Student: The target is the Zf-TFIIB domain-containing protein from Amycolatopsis: MWLVECPSFWDQGLVRPLVTESGTVVLRCDSCQAVWPTLADFEEMEWVEPDEPDWLVGAGVHVRPGTVRWASRPDVEAAGLGSLKWRALP

The starting nanobody, numbered sequentially rather than by an antibody scheme, is: QLQLVESGGGLVQAGGSLRLSCTASGSAKLLGWFRQGPGKEREFVAVIMVKSDLTYYVDSVKGRFTISRDNAKNTLYLQMNSLKSEDTAVYYCAARESILTDTEDYWGKGTRVTVSS

Predicted structure:
């Protein structure tokens, strides 16, 4: 599932929901490194590009490779994001 | 509709400096610069996130170019130092206002920068 095309100007990926190790749902581009820690950050076009060693995206949330997964419909609903206009992957 | 007007382009010798300005007719959440060199595709140069002032640059300009803005004047800047002949291009200001309600990209008409050796 995805929300919009990546807004970063240089990328054409899809912004998709990501479940982190802690269970927090964040938004991430599936093509570049951009992560939006919260919906408010996304609405303001305020992303981070996490990197080694911590892969930190804010508020103690980490997106280490191998510890994250793309969210399902139940995941986004449990995170309070179910009312957003989610689209099926192409 | 958001309008963007660039200025500050001109002829400069290699090693020199130039500052581009872009005046916006309204608010945006993402502001940036692109350029198109002779015979090349338009390429990303720099972006600034308006709320945080976080910036990103294409590798070829890191350490030489600085994007900034003056919120009170609705003006975006590109400070270009240590200019090289390969920086010769038409420079375009770009903006995005919103992502969740409707996403529109706005572009200026461009300002020409020529770097002579």
């Amino acid at each position: 599932m995805w929300l919009v095309e990546c807004p970063s100007f240089w990328d054409q990926g899809l912004v998709r929901p990501l479940v982190t190790e802690s269970g927090t749902v964040v938004l991430r581009c599936d093509s570049c490194q951009a992560v939006w820690p919260t919906l408010a950050d996304f609405e303001e076009m305020e992303w981070v590009e996490p990197d080694e060693p911590d892969w930190l995206v804010g508020a103690g949330v980490h997106v280490r490779p191998g510890t994250v997964r793309w969210a399902s419909r139940p995941d986004v609903e449990a995170a309070g994001l179910g009312s957003l206009k989610w689209r099926a992957l192409p | 509709q958001l309008q963007l007007v660039e200025s500050g382009g001109g002829l400069v010798q290699a090693g020199g400096s130039l500052r581009l300005s872009c005046t916006a007719s309204g608010s945006a959440k993402l502001l940036g610069w692109f350029r198109q060199g002779p015979g090349k595709e338009r390429e990303f140069v720099a972006v600034i996130m308006v709320k945080s002032d976080l910036t990103y640059y294409v590798d070829s300009v890191k350490g030489r170019f600085t994007i900034s803005r003056d919120n009170a004047k609705n003006t975006l800047y590109l400070q270009m130092n240590s200019l090289k002949s390969e920086d010769t291009a038409v420079y375009y200001c770009a903006a995005r206002e919103s992502i969740l309600t409707d996403t529109e990209d706005y572009w200026g008409k461009g300002t020409r920068v020529t770097v002579s050796s």

Tutor: All structures and outcomes here are computed predictions rather than measurements, so real binding may differ.

Student: In the computational model, does S52R+R96V tighten or loosen the complex?

Tutor: It loosens the modelled complex greatly, so the starting design remains the parent. Binder Ser52 hydrogen-bonds to target Glu46, while binder Arg96 bonds to the backbone of target Pro7 and rests against Phe9 and Met45. The variant cannot be placed reliably. Losing these polar anchors may be the cause, but neither edit can be singled out.

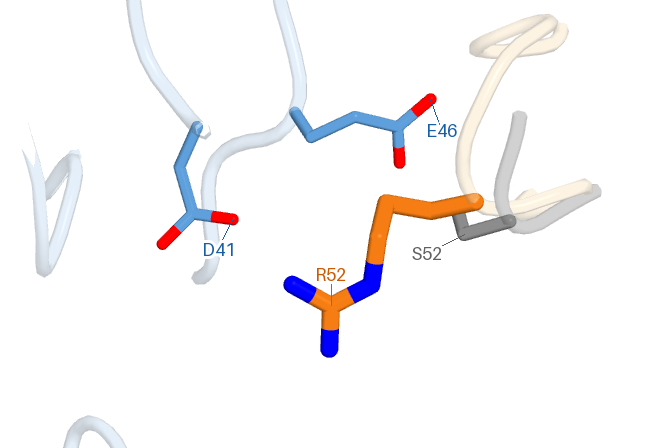
S52R is overlaid on the parent's pose, with the old side chain gray, the new one orange, and target Asp41 and Glu46 blue. Dashes in these pictures mark polar contacts in a single prediction; some don't hold up in repeat predictions, and the text doesn't count them.

Student: Is the interaction likely to be reinforced by A95V+L100K?

Tutor: No, it is predicted to stay about as it is, and the parent stands. Binder position 95 only grazes target Phe9 with either side chain. Binder Leu100 lies against target Phe42 and Glu43, whereas lysine finds no lasting partner. Small gains elsewhere may compensate, or the leucine's contacts may matter little.

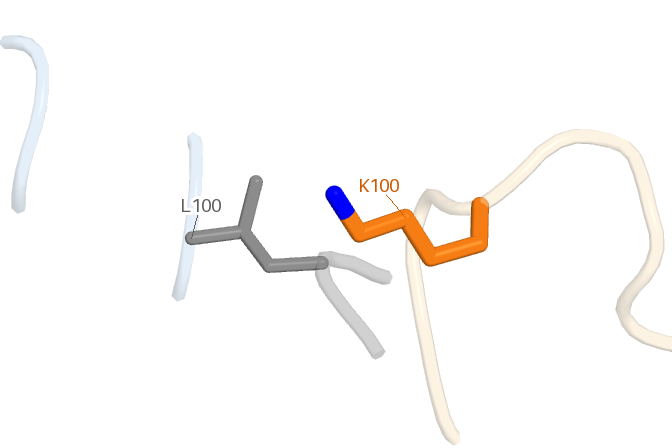
L100K is shown with the parent overlaid on the new pose and no target residue near enough to draw.

Student: Is the Y56F+R96N variant an improvement over the parent?

Tutor: No, it's a large step backward in predicted binding, with no dependable pose. Binder Tyr56, which touches target Trp10, Trp47 and Glu49, loses its hydroxyl, and binder Arg96 loses its reach and charge. This second setback on replacing Arg96 casts suspicion on that edit without isolating it.

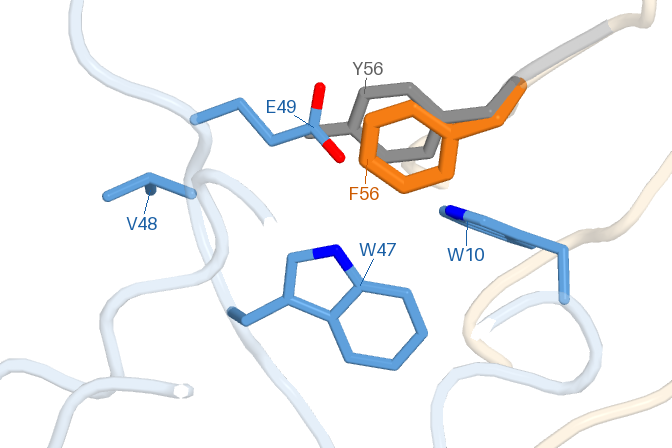
Y56F is overlaid on the parent's pose beside target Trp10, Trp47, Val48 and Glu49.

Student: Following M49Q, how does the binder compare with the parent?

Tutor: It is predicted to bind better and becomes the parent. Binder Gln49 keeps methionine's packing against target Glu46 and Trp47 and adds a hydrogen bond to the Trp47 backbone. A similarly long side chain with an amide tip probably suits this accessible backbone. Nearby, binder Leu30 and Phe34 switch from target Phe9 to Trp10.

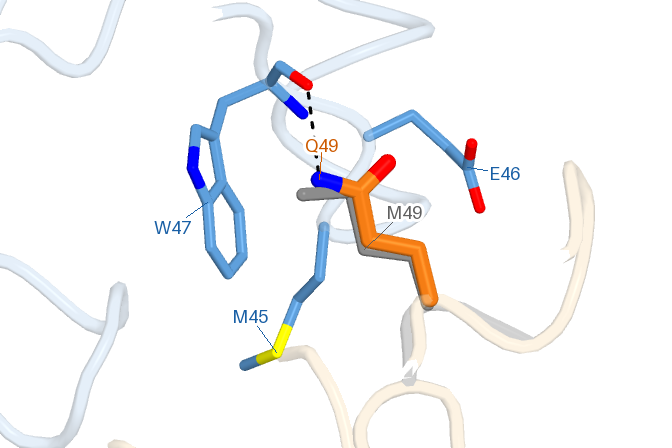
M49Q is shown beside target Met45, Glu46 and Trp47.

Student: Does R96Q+S98V hurt or help binding?

Tutor: It hurts predicted binding and is dropped. Binder Arg96 bonds to the backbone of target Pro7 and contacts Trp10 and Met45, but glutamine merely touches Pro7. Binder Val98 adds packing against target Phe42 and Glu43 but lacks serine's bond to the Glu43 backbone. The added packing apparently fails to repay these losses.

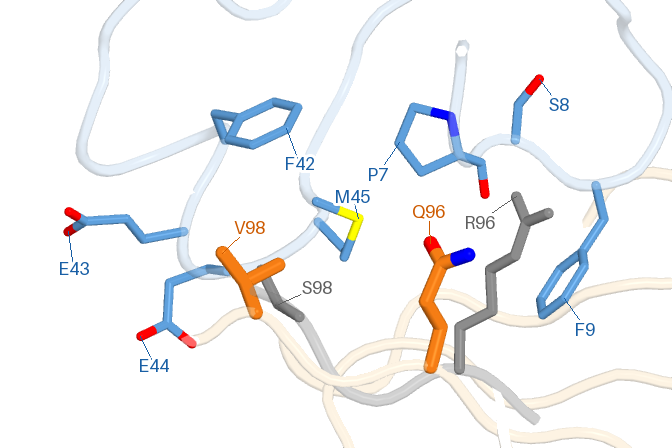
R96Q+S98V is shown with target residues including Pro7, Phe42, Glu43 and Met45.

Student: Does Q49I+A95W tighten or loosen the modelled complex?

Tutor: It loosens it greatly in the model, leaving no trustworthy placement. Isoleucine cannot make the side-chain hydrogen bond from binder Gln49 to the backbone of target Trp47. Tryptophan may also be too bulky to replace binder Ala95, which just brushes target Trp10. Either could be responsible, and neither is kept.

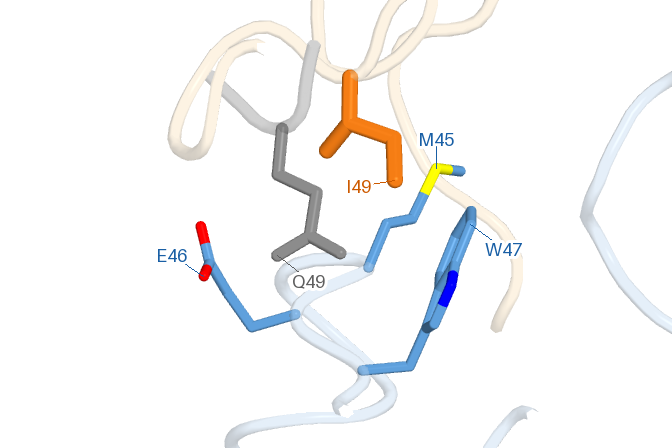
Q49I is shown beside target Met45, Glu46 and Trp47.

Student: Is Y56V likely to reinforce the interaction?

Tutor: No, it is predicted to undermine it, so tyrosine stays. Binder Tyr56 spans target Phe9, Trp47 and Glu49 and bonds to the Trp47 backbone. Valine reaches only Glu49, and neighbouring contacts shift from target Trp10 toward Phe9. It seems to supply neither the ring's broad surface nor a polar substitute.

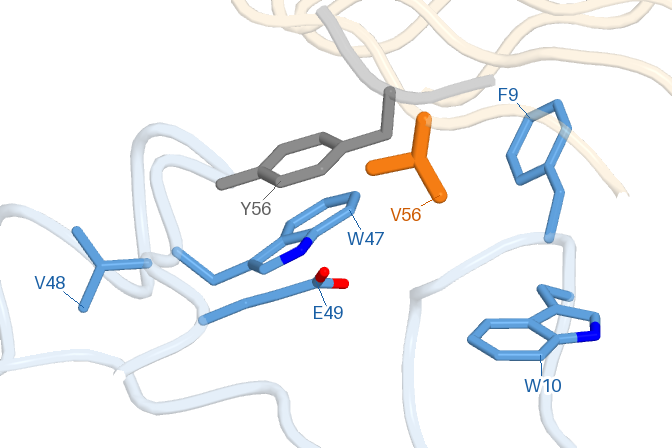
Y56V is shown with target Phe9, Trp10, Trp47, Val48 and Glu49.

Student: Is I99V+L100Y an improvement over the parent?

Tutor: Yes, a predicted improvement, and both edits carry forward. Binder Ile99 has no consistent contact in the parent, whereas Val99 nestles against target Pro7, Phe42 and Met45. Binder Tyr100 keeps leucine's contacts with target Phe42 and Glu43 and adds a hydrogen bond to Glu43. Better hydrophobic fit and the new bond may both contribute.

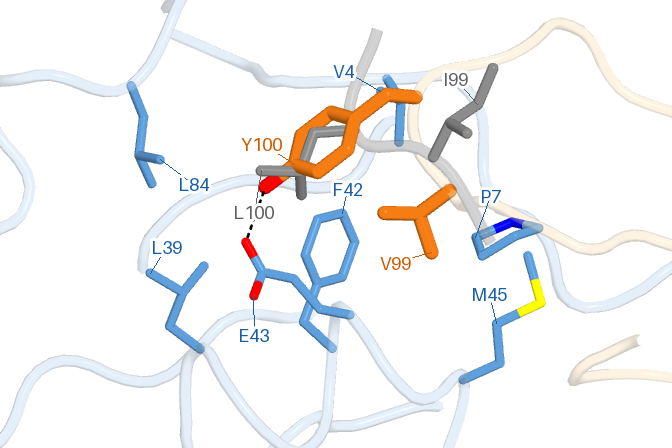
I99V+L100Y is shown with target residues including Pro7, Phe42, Glu43 and Met45.

Student: After K29R+S52H, how does the binder compare with the parent?

Tutor: It is predicted to bind far worse and is set aside. Binder Arg29 preserves lysine's salt bridge to target Glu44, though not its bond to the Glu43 backbone. Binder His52 loses serine's hydrogen bonds to target Glu46, and binder Lys51 loses its backbone bond there too, despite gaining a salt bridge. The larger histidine may disturb this closely fitted loop.

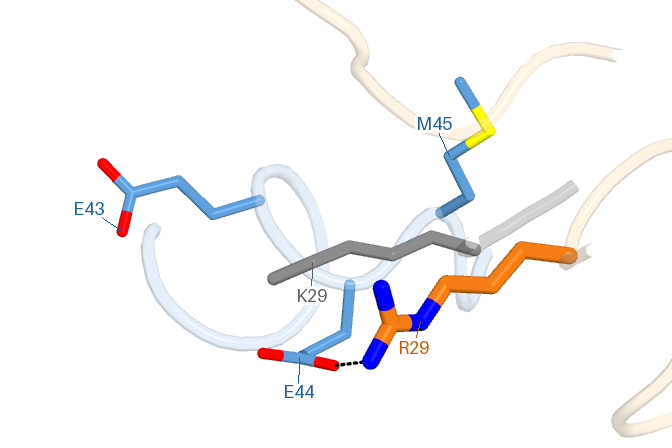
K29R is shown beside target Glu43, Glu44 and Met45.

Student: Does K29Y+V50R hurt or help?

Tutor: It hurts predicted binding, so the parent stays. Binder Tyr29 still lies against target Glu44 and Met45 but gives up lysine's salt bridge and hydrogen bond. Binder Arg50 gains a backbone bond to target Glu46, and binder Lys51 pairs with target Glu44. These gains may not offset losing the charge at 29, though the arginine could carry its own cost.

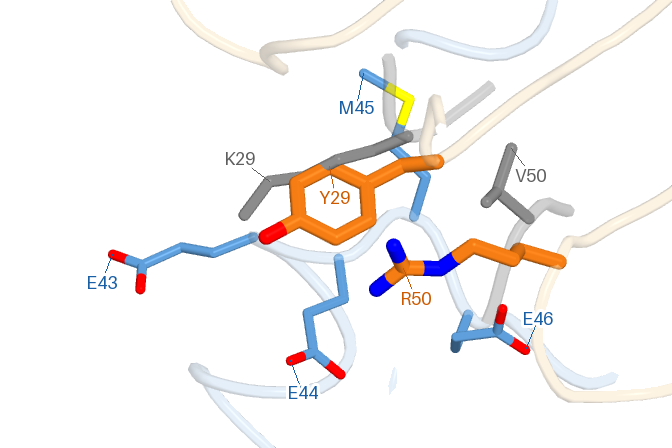
K29Y+V50R is shown along target Glu43, Glu44, Met45 and Glu46.

Student: In the model, does Y56W+V99M tighten or loosen the complex?

Tutor: It loosens the modelled complex and is discarded. Binder Trp56 meets target Trp10, Trp47 and Glu49, just as tyrosine does. Binder Met99 retains valine's partners and also reaches target Trp36. The contacts don't explain the decline.

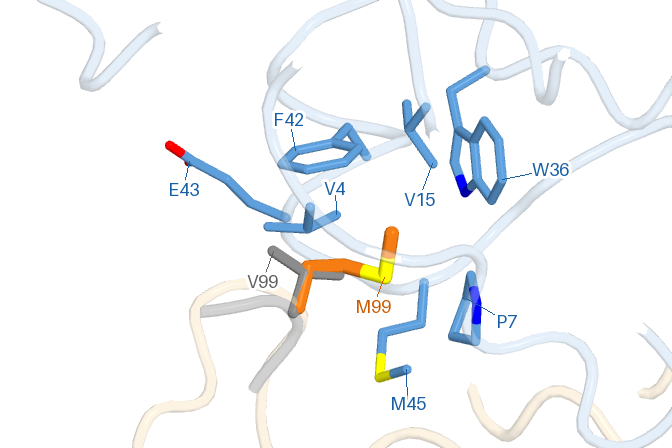
V99M is shown with target residues including Pro7, Trp36, Phe42 and Met45.

Student: Is the interaction likely to be reinforced by L30I?

Tutor: No, it is expected to remain much the same, and leucine is retained. Both isomers sit against target Phe9, Met45 and Trp47, suggesting that this hydrophobic patch accepts either shape. Binder Lys29 loses its bond to the backbone of target Glu43 at little apparent cost.

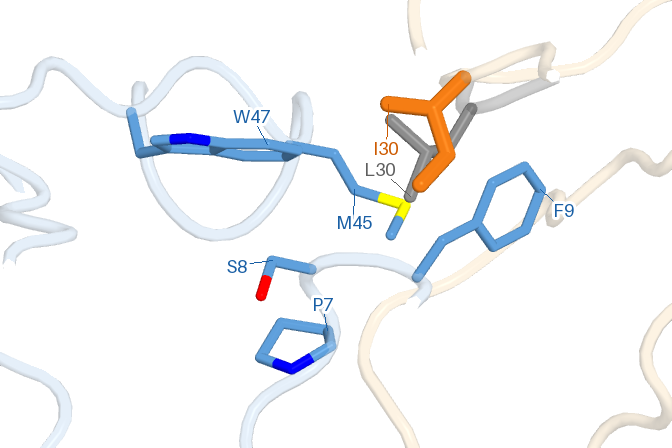
L30I is shown with target Pro7, Ser8, Phe9, Met45 and Trp47.

Student: Does K29N+S52K improve on the parent?

Tutor: No, it's a large predicted step backward and is not kept. Binder Asn29 touches only target Met45, losing the salt bridge to Glu44. Binder Lys52 touches target Glu46 but lacks serine's hydrogen bonds. A positive charge beside that glutamate seems insufficient, although the two edits' effects cannot be separated.

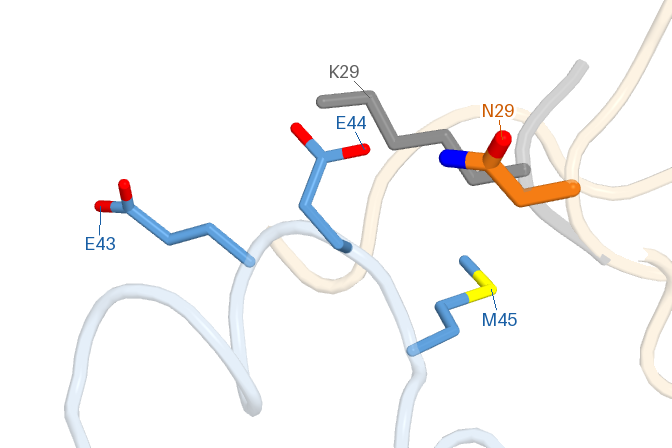
K29N is shown beside target Glu43, Glu44 and Met45.

Student: Following Y100N, how does binding compare with the parent's?

Tutor: It is predicted to be comparable, and tyrosine stays. Binder Asn100 makes no persistent contact, giving up the packing against target Phe42 and Glu43 and the bond to Glu43. Those contacts therefore look dispensable, hinting that I99V matters more in the earlier paired gain.

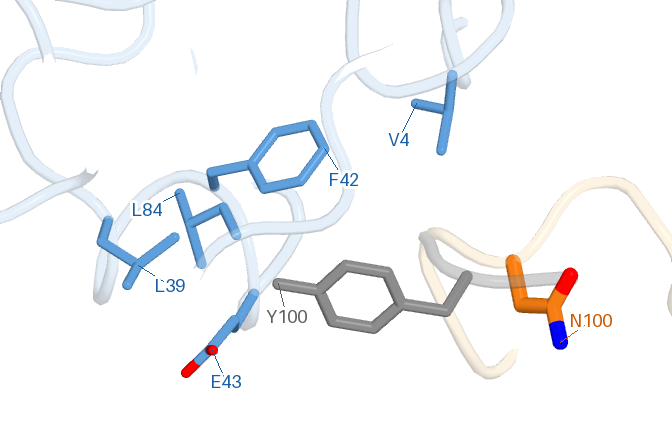
Y100N is shown with target Val4, Leu39, Phe42, Glu43 and Leu84.

Student: Does V50A+Y56N hurt or help?

Tutor: It helps predicted binding and becomes the parent. Binder position 50 only skims target Glu46 before and after. Binder Asn56 trades tyrosine's packing against target Trp10 and Trp47 for hydrogen bonds to Glu49 and the Ser8 backbone, plus contact with Phe9. Binder Leu30 and Phe34 move from target Phe9 to Trp10. Bridging two target loops with a small amide plausibly explains the gain, but V50A may contribute.

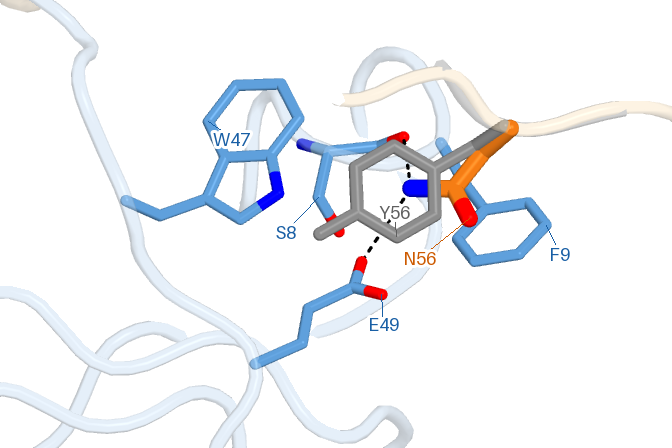
Y56N is shown near target Ser8, Phe9, Trp47 and Glu49, with the previous parent overlaid on the new pose.

Student: Does V47Q+Y100M tighten or loosen the modelled complex?

Tutor: Neither; predicted binding is about unchanged, so the parent stands. Binder Gln47 exchanges valine's contact with target Trp10 for hydrogen bonds to Ser8 and the Phe9 backbone, and packing against Phe9 and Trp47. Binder Met100 touches target Val4 instead of Phe42 and Glu43. Gains and losses may cancel, since burying an amide also costs its bonds to water.

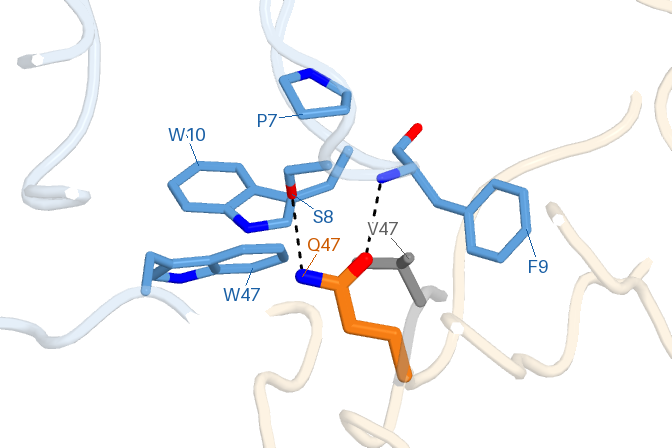
V47Q is shown with target Pro7, Ser8, Phe9, Trp10 and Trp47.

Student: Which design is best overall?

Tutor: The one carrying M49Q+V50A+Y56N+I99V+L100Y, which has a confidently modelled interface and is predicted to bind far better than the start. Its sequence is: QLQLVESGGGLVQAGGSLRLSCTASGSAKLLGWFRQGPGKEREFVAVIQAKSDLTNYVDSVKGRFTISRDNAKNTLYLQMNSLKSEDTAVYYCAARESVYTDTEDYWGKGTRVTVSS

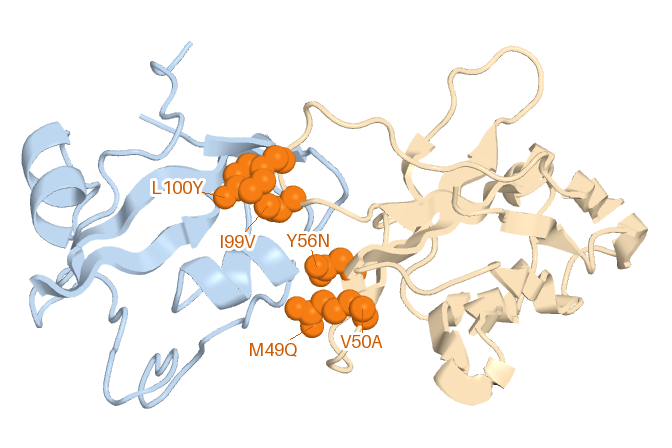
The final complex shows the target in pale blue and the binder in pale orange, with side chains that differ from the start as orange spheres.

Student: What does this target want from a binder?

Tutor: The predictions favor well-placed polar groups around a hydrophobic centre. Along the target's acidic stretch, that means binder Lys29 pairing with Glu44, a small Ser52 and the Lys51 backbone bonding to Glu46, and Gln49 bonding to the Trp47 backbone. Of the retained edits, only M49Q shows its benefit alone.

At the centre, binder Leu30, Phe34, Phe44 and Val47 surround target Trp10, while a compact Val99 meets target Phe42 and Met45. Binder Asn56, alongside Ala50, is favored for linking target Ser8 and Glu49. Binder Arg96, which ends up against target Trp10 and salt-bridged to Asp11, looks worth preserving. Binder position 100 appears tolerant, and position 30 accepts isoleucine.

The predictions disfavor valine at binder position 56. They also disfavor variants that replace Arg96, enlarge Ser52 or remove the charge at 29, as well as Q49I+A95W and Y56W+V99M, though all that evidence comes from paired edits. Overall, they favor side chains that reach the target's loops with a hydrogen bond over those that simply add bulk or positive charge.